A tryptophan sits on a strand of the target, an AraC-type arabinose-binding/dimerisation domain-containing protein from Gammaproteobacteria. Its broad ring belongs to a largely hydrophobic site, which a 66-residue minibinder meets with a short strand, three helices and their loops. Everything said here about binding, structures and outcomes alike, is computed rather than measured.

Target sequence: MSLFQNKSDYFLKGEDQLDVFHLGPHGCDVMFSRYEADTAVNTAINAVNCKCLVVQGTLSLTIDQHRTHYQTGDWFEIPRHTEYDLHYNSDCSIIEFWFDPPR

Starting binder: SYIEHYDIPAYLFYENPSLWEALEAVQRATGSARAKRRALRRFYRELERVLREEGLPVPRMSRRRV

Co-folded model of the target and the binder:
């Protein structure tokens, strides 16, 4: 399952605005997730903010028709209430920070 | 399996300063792929150590489960 759910102002100030080191796991769920190559999430919208670290692999994130590629060592974020697509180009291992756990 | 998820107890990050420091090092590693990979390797090894001390499953970074 790769659903992301909402809540945080941490994404308000542009790229890499989430400061996991001051608010870290205190206000979020942390998951290690694996995705098989060519897994795709199409036209998704999360109710919560998410920030992810690519531990291994390559993937692409598309928001507002802007496609960004991420690889091992990169961070990416998906703001709440934002439509996105994800495509995992390789097998991927991701650390996911979910800032408002689902109820 | 196509998608696998492992919960990582959040308290491990703040009860283990070395784990938190290793995660910070990944965030600060910029410029070269080599620096990023080195920081990630150190983070994973520290995470593995902490998980084993807690008796928790250690996720594998590059291998599928069968």
């Amino acid at each position: 399952m790769s659903l992301f759910q909402n809540k945080s102002d941490y994404f308000l100030k542009g790229e890499d605005q989430l400061d996991v080191f001051h608010l870290g796991p205190h206000g979020c769920d942390v998951m290690f997730s694996r995705y098989e190559a060519d897994t795709a999430v199409n036209t998704a919208i999360n109710a919560v903010n998410c920030k992810c670290l690519v531990v291994q692999g390559t993937l692409s994130l598309t928001i507002d028709q802007h496609r960004t590629h991420y690889q091992t060592g990169d961070w990416f974020e998906i703001p709440r209430h934002t439509e996105y697509d994800l495509h995992y180009n390789s097998d991927c291992s991701i650390i996911e920070f979910w800032f408002d756990p689902p109820r | 399996s196509y998608i696998e998820h492992y919960d990582i107890p959040a308290y491990l990050f703040y009860e283990n300063p070395s784990l938190w420091e290793a995660l910070e090092a990944v965030q600060r590693a910029t410029g070269s792929a080599r620096a990023k990979r080195r920081a990630l390797r150190r983070f994973y090894r520290e995470l593995e150590r902490v998980l084993r001390e807690e008796g928790l499953p250690v996720p594998r970074m590059s291998r599928r489960r069968v």

That tryptophan is the target's W75. The binder's second helix lies against it, while the binder's opening residues form backbone hydrogen bonds with target V30, F32, R34 and E36. Each variant is made from the best design so far and compared with it.

## Variant 1: Q27W

Q27, on the binder's second helix, rests against target F21. With tryptophan here, predicted affinity decreases. The complex is too uncertain to show where the larger ring goes, and the substitution is dropped.

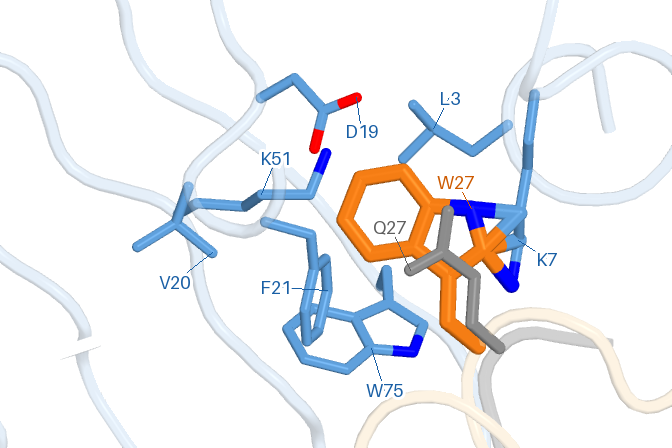
Q27W near target F21, K51 and W75, with the old side chain gray, the new one orange and target residues blue. In every panel, a dashed line is a polar contact in that particular model; the discussion ignores those that don't recur across predictions.

## Variant 2: R64F

In the binder's tail, R64 only grazes target D91. Predicted binding is probably reduced with phenylalanine, so arginine stays. No reliable placement emerges, and so faint an original contact explains little.

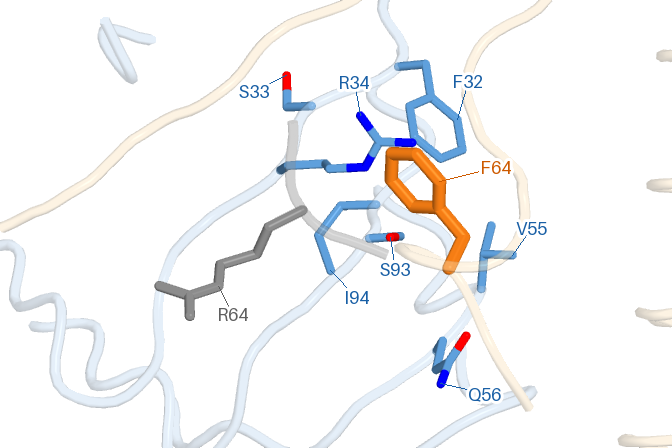
R64F laid onto the earlier design's pose, with target F32, R34 and Q56.

## Variant 3: V26M

The binder's V26, on the second helix, touches target L53. The methionine variant is predicted to bind worse. Its contacts are unclear, though a longer side chain may fit poorly where compact valine sits.

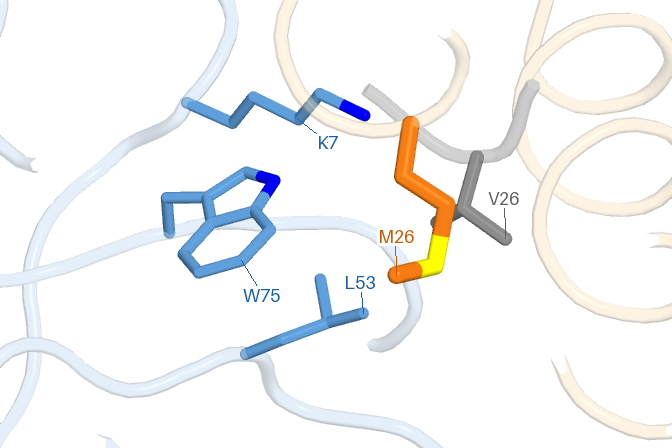
V26M with target K7, L53 and W75.

## Variant 4: Q27K

Lysine puts a positive charge where the binder's neutral Q27 meets target F21. Predicted affinity decreases, and the binder has no dependable position. A charge may be costly beside this aromatic surface.

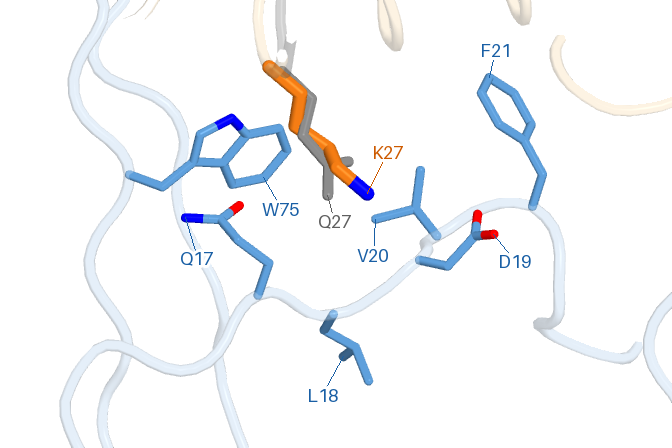
Q27K with target V20, F21 and W75.

## Variant 5: Y14R

Y14, on the binder's first helix, lies against target P25 and H26. Arginine reduces predicted binding. The new arrangement is uncertain, but aromatic rings often stack well on proline, and losing that pairing could matter.

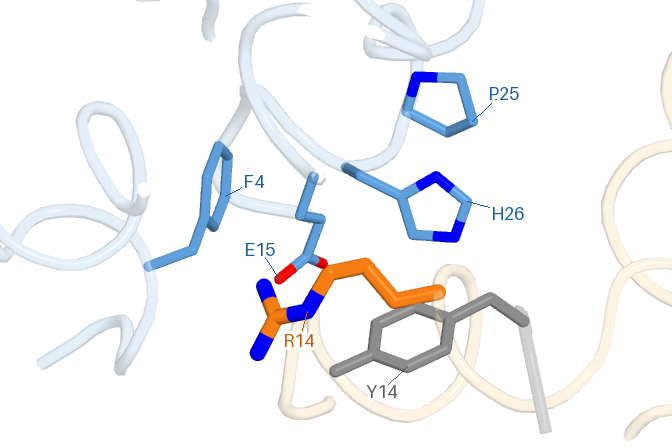
Y14R with target P25 and H26.

## Variant 6: M61F

M61, in the binder's tail, contacts target F32 and hydrogen-bonds through its backbone to target S93. With phenylalanine, the design is predicted to bind worse. There is no trustworthy geometry to inspect, though a rigid ring may adapt less easily than methionine.

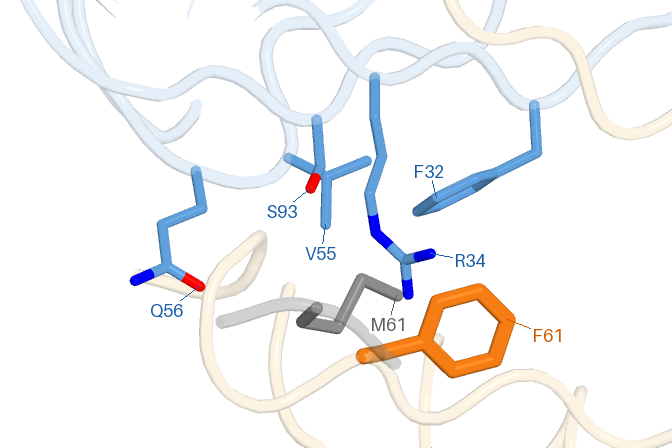
M61F laid onto the earlier design's pose, with target F32, R34 and S93.

## Variant 7: Y6P

The binder's strand residue Y6 pairs with the backbone of target F32, leans against that residue and hydrogen-bonds to target R34. Predicted affinity decreases with proline. The model leaves the complex unresolved, but proline lacks a backbone NH and plausibly disrupts the strand pairing.

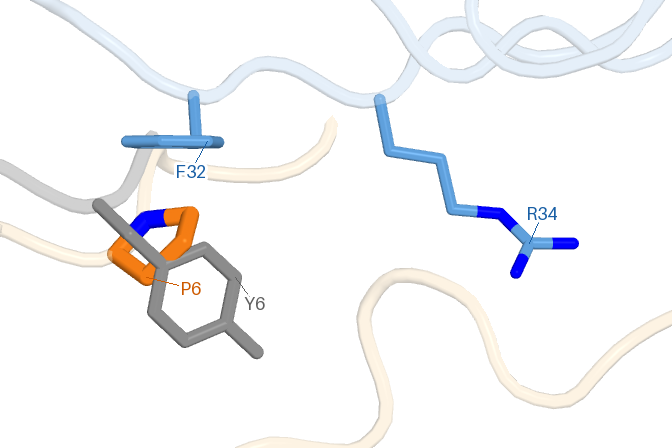
Y6P with target F32 and R34.

## Variant 8: H5W

Next door on the binder's strand, H5 touches target S33 and hydrogen-bonds to it. Tryptophan reduces predicted binding. Its placement is doubtful; the bulkier ring may be unable to reproduce histidine's bond.

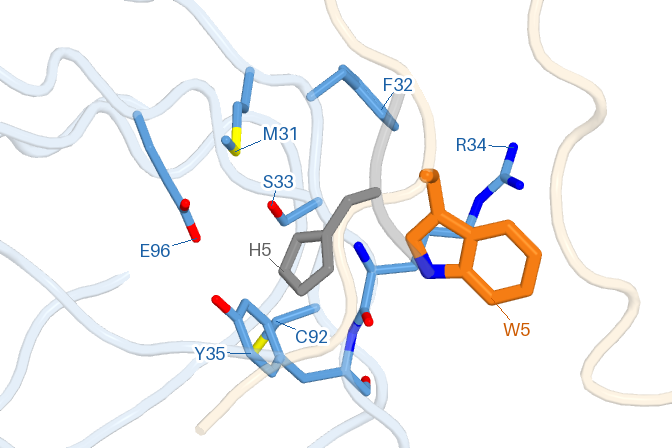
H5W laid onto the earlier design's pose, with target M31, S33 and Y35.

## Variant 9: H5L

Leucine replaces the same binder histidine, the partner of target S33. This variant is also predicted to bind worse, with no clear docking arrangement. Together, the two substitutions suggest that a modestly sized polar side chain suits this spot.

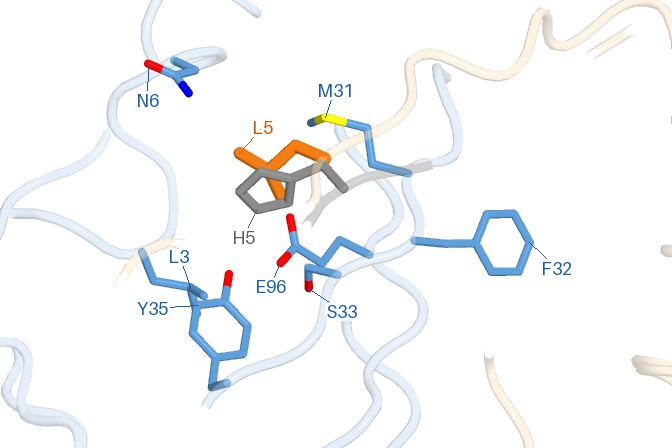
H5L with target M31, S33 and Y35.

## Variant 10: Q27V

Valine offers a short hydrophobic side chain where the binder's Q27 touches target F21. Predicted affinity decreases. The contacts cannot be read reliably, but valine's limited reach and weaker preference for helices are possible causes.

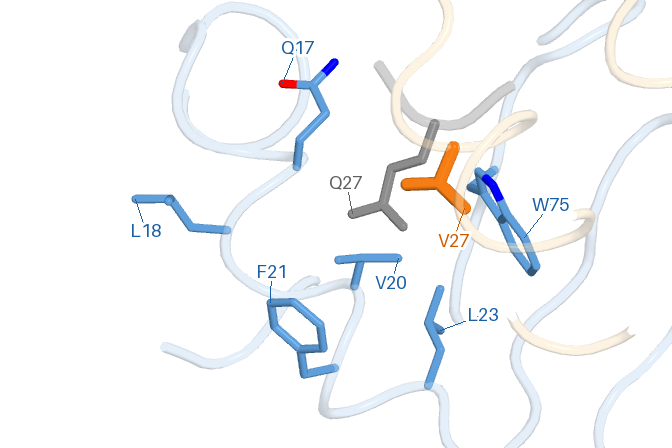
Q27V with target L18, F21 and W75.

## Variant 11: E4Y+Q27N

The binder's strand residue E4 has both backbone pairing and a salt bridge with target R34, while its Q27 meets target F21. Changing both reduces predicted binding and leaves the complex poorly defined. Tyrosine cannot form the salt bridge and asparagine is shorter than glutamine, but their effects cannot be separated here.

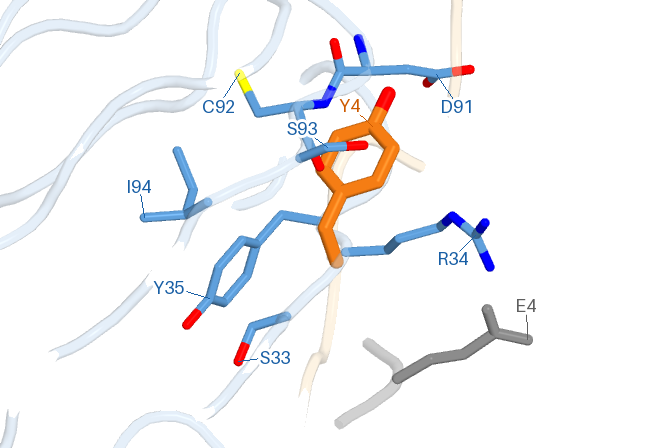
E4Y laid onto the earlier design's pose, with target S33, R34 and Y35.

## Variant 12: L23F

L23, on the binder's second helix, nestles against target F21 and W75. The phenylalanine variant is predicted to bind worse, so the starting binder remains the best design so far. Crowding among the rings is conceivable, although the structure is too uncertain to confirm it.

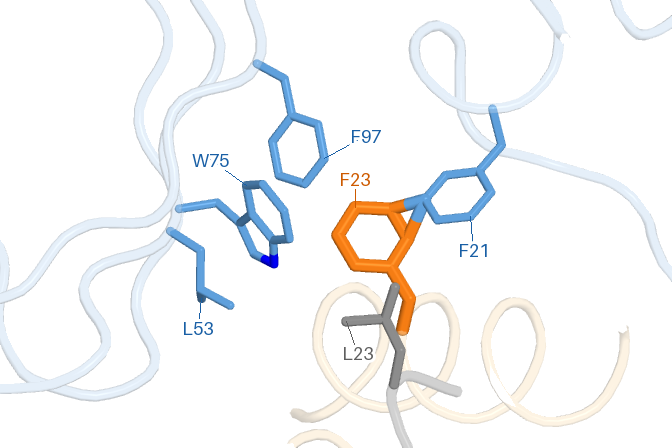
L23F with target F21, L53, W75 and F97.

## Variant 13: Y6Q+A33Q

The binder's Y6 contacts target F32 and R34, whereas its A33, on the third helix, has no consistent partner. Predicted affinity increases with glutamine at both positions, and both are carried forward.

Q6 keeps the backbone pairing with target F32 but gives up tyrosine's other contacts. The binder's Q33 reaches target Q71, and its H5 now touches target M31. Binder F13, Y14 and W20 lose contact with target P25, H26 and G24, respectively. Neither substitution can take the credit alone, but alongside Y6P the result suggests that the backbone matters more than the ring at position 6.

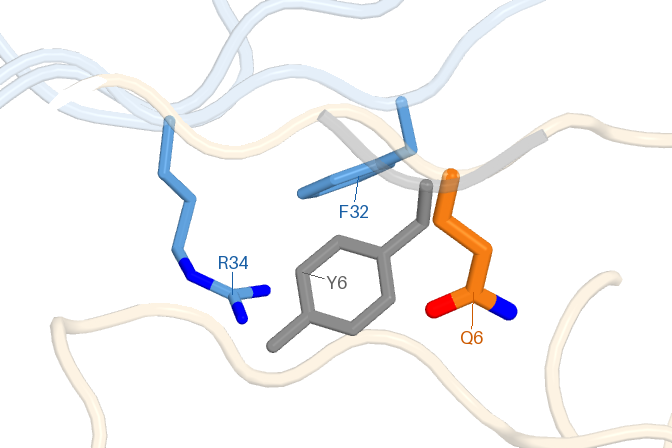
Y6Q with target F32 and R34.

## Variant 14: Y44L

Y44, on the binder's third helix, makes no lasting contact with the target. With leucine, predicted binding is improved, and this becomes the best design so far.

L44 settles against target V55. Elsewhere, binder V26 gains target W75, and binder Q33 leaves target Q71. The smaller, nonpolar leucine probably fits this hydrophobic patch better than a ring tipped with a hydroxyl.

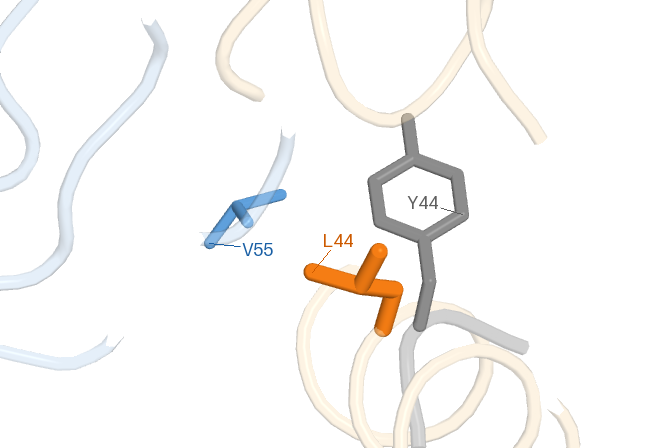
Y44L with target V55.

## Variant 15: Q27W

In the current design, the binder's Q27 lies against target V20, F21 and W75. The tryptophan variant is predicted to bind better, and the substitution is kept.

W27 spans target Q17, L18, K51 and W75. Its neighbours adjust too: binder W20 and L23 gain target L18, while target F21 gains binder F13 and loses binder E24. The large ring appears to link the target's loop and strands in one packed patch. The same substitution lowers predicted affinity in variant 1, so its benefit seems to depend on one or more of Y6Q, A33Q and Y44L.

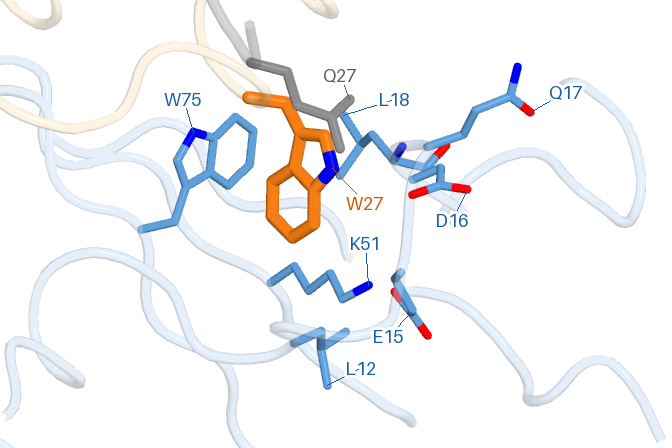
Q27W with target Q17, L18, K51 and W75.

## Variant 16: F13W

F13, on the binder's first helix, sits against target F21 and V30. Predicted affinity decreases sharply with tryptophan, so phenylalanine stays.

W13 retains target V30 but trades F21 for P25. Binder A10, W20 and L40 lose their contacts with target P25, L18 and L53, respectively. Losses on all three helices suggest that the extra bulk shifts how the whole binder sits.

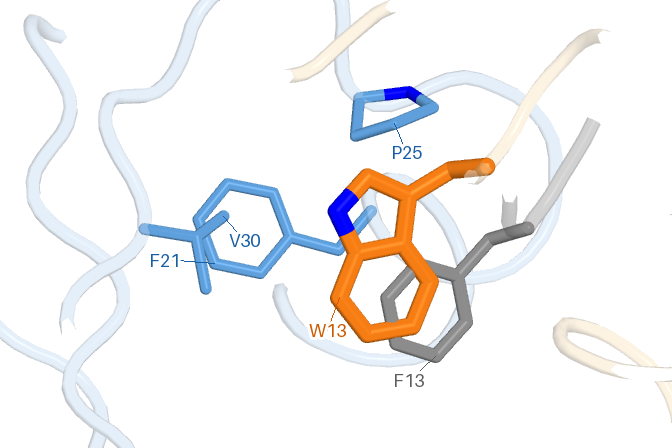
F13W with target F21, P25 and V30.

## Variant 17: W27N

Asparagine replaces the binder tryptophan that contacts target Q17, L18, K51 and W75. Predicted binding is greatly reduced, and W27 is retained.

N27 touches only target F21 and W75. Binder L23 and E24 return to target F21, binder F13 leaves it, and binder W20 and L23 lose target L18. This largely undoes the rearrangement in variant 15, supporting the idea that the large ring organizes the surrounding contacts.

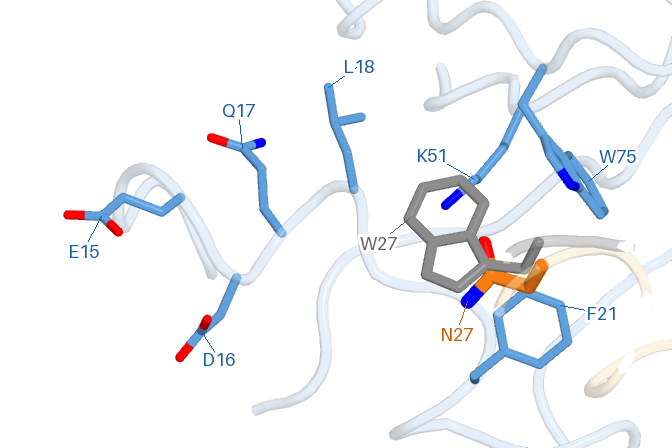
W27N with target L18, F21, K51 and W75.

## Variant 18: Y2H+M61N

Near the binder's N-terminus, Y2 lies against target E36 and pairs with its backbone. At the other end, binder M61 now only brushes target F32 and R34. Predicted binding is essentially unchanged, and the pair is not adopted.

H2 preserves the pairing and packing with target E36, while N61 hydrogen-bonds to target S93. Both positions seem tolerant of these polar residues, although opposing effects could be cancelling.

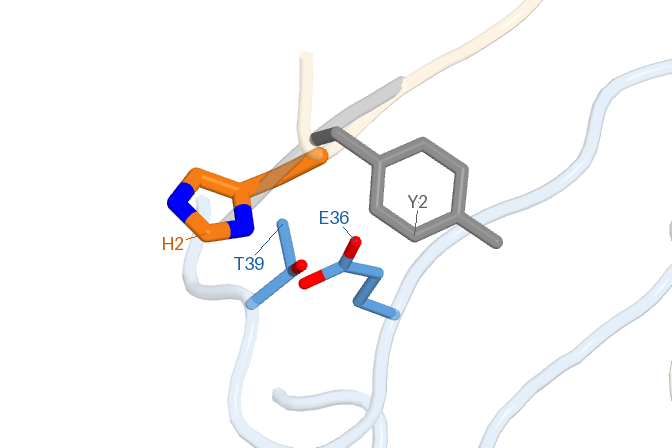
Y2H with target E36 and T39.

## What the target wants

The best design overall is variant 15, which carries Y6Q+Q27W+A33Q+Y44L. It has a confidently modelled interface and is predicted to bind far better than the start.

Final binder: SYIEHQDIPAYLFYENPSLWEALEAVWRATGSQRAKRRALRRFLRELERVLREEGLPVPRMSRRRV

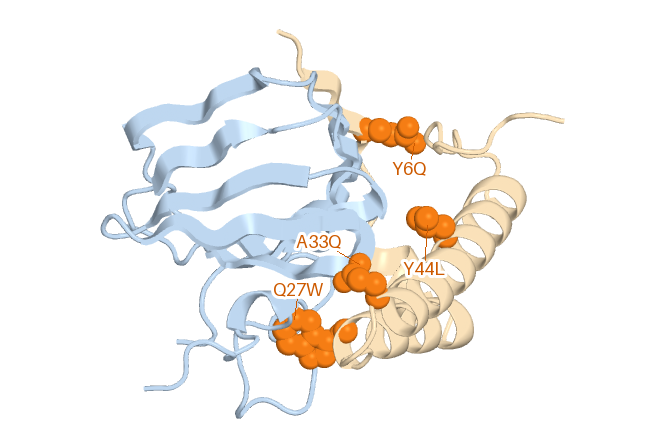
The final complex, with the target pale blue, the binder pale orange and side chains that differ from the start as orange spheres.

The predictions favor a binder whose positions 2, 4, 6 and 8 pair with the backbone of target E36, R34, F32 and V30. Position 6 can do without a ring, but proline is best avoided. At position 5, histidine bonded to target S33 is preferred over leucine or tryptophan.

On the binder's helices, the predictions favor hydrophobic side chains sized to their sites: phenylalanine at 13 against target F21 and V30, tyrosine at 14 against target P25, leucine at 23 and valine at 26 around target W75, and leucine at 44 on target V55. With Q6, Q33 and L44 in the binder, they favor tryptophan at 27, reaching between target L18 and W75. They discourage shrinking that ring to asparagine, putting arginine at 14, or adding bulk at 13, 23 and 26, though positions 14, 23 and 26 are tested only in the starting design.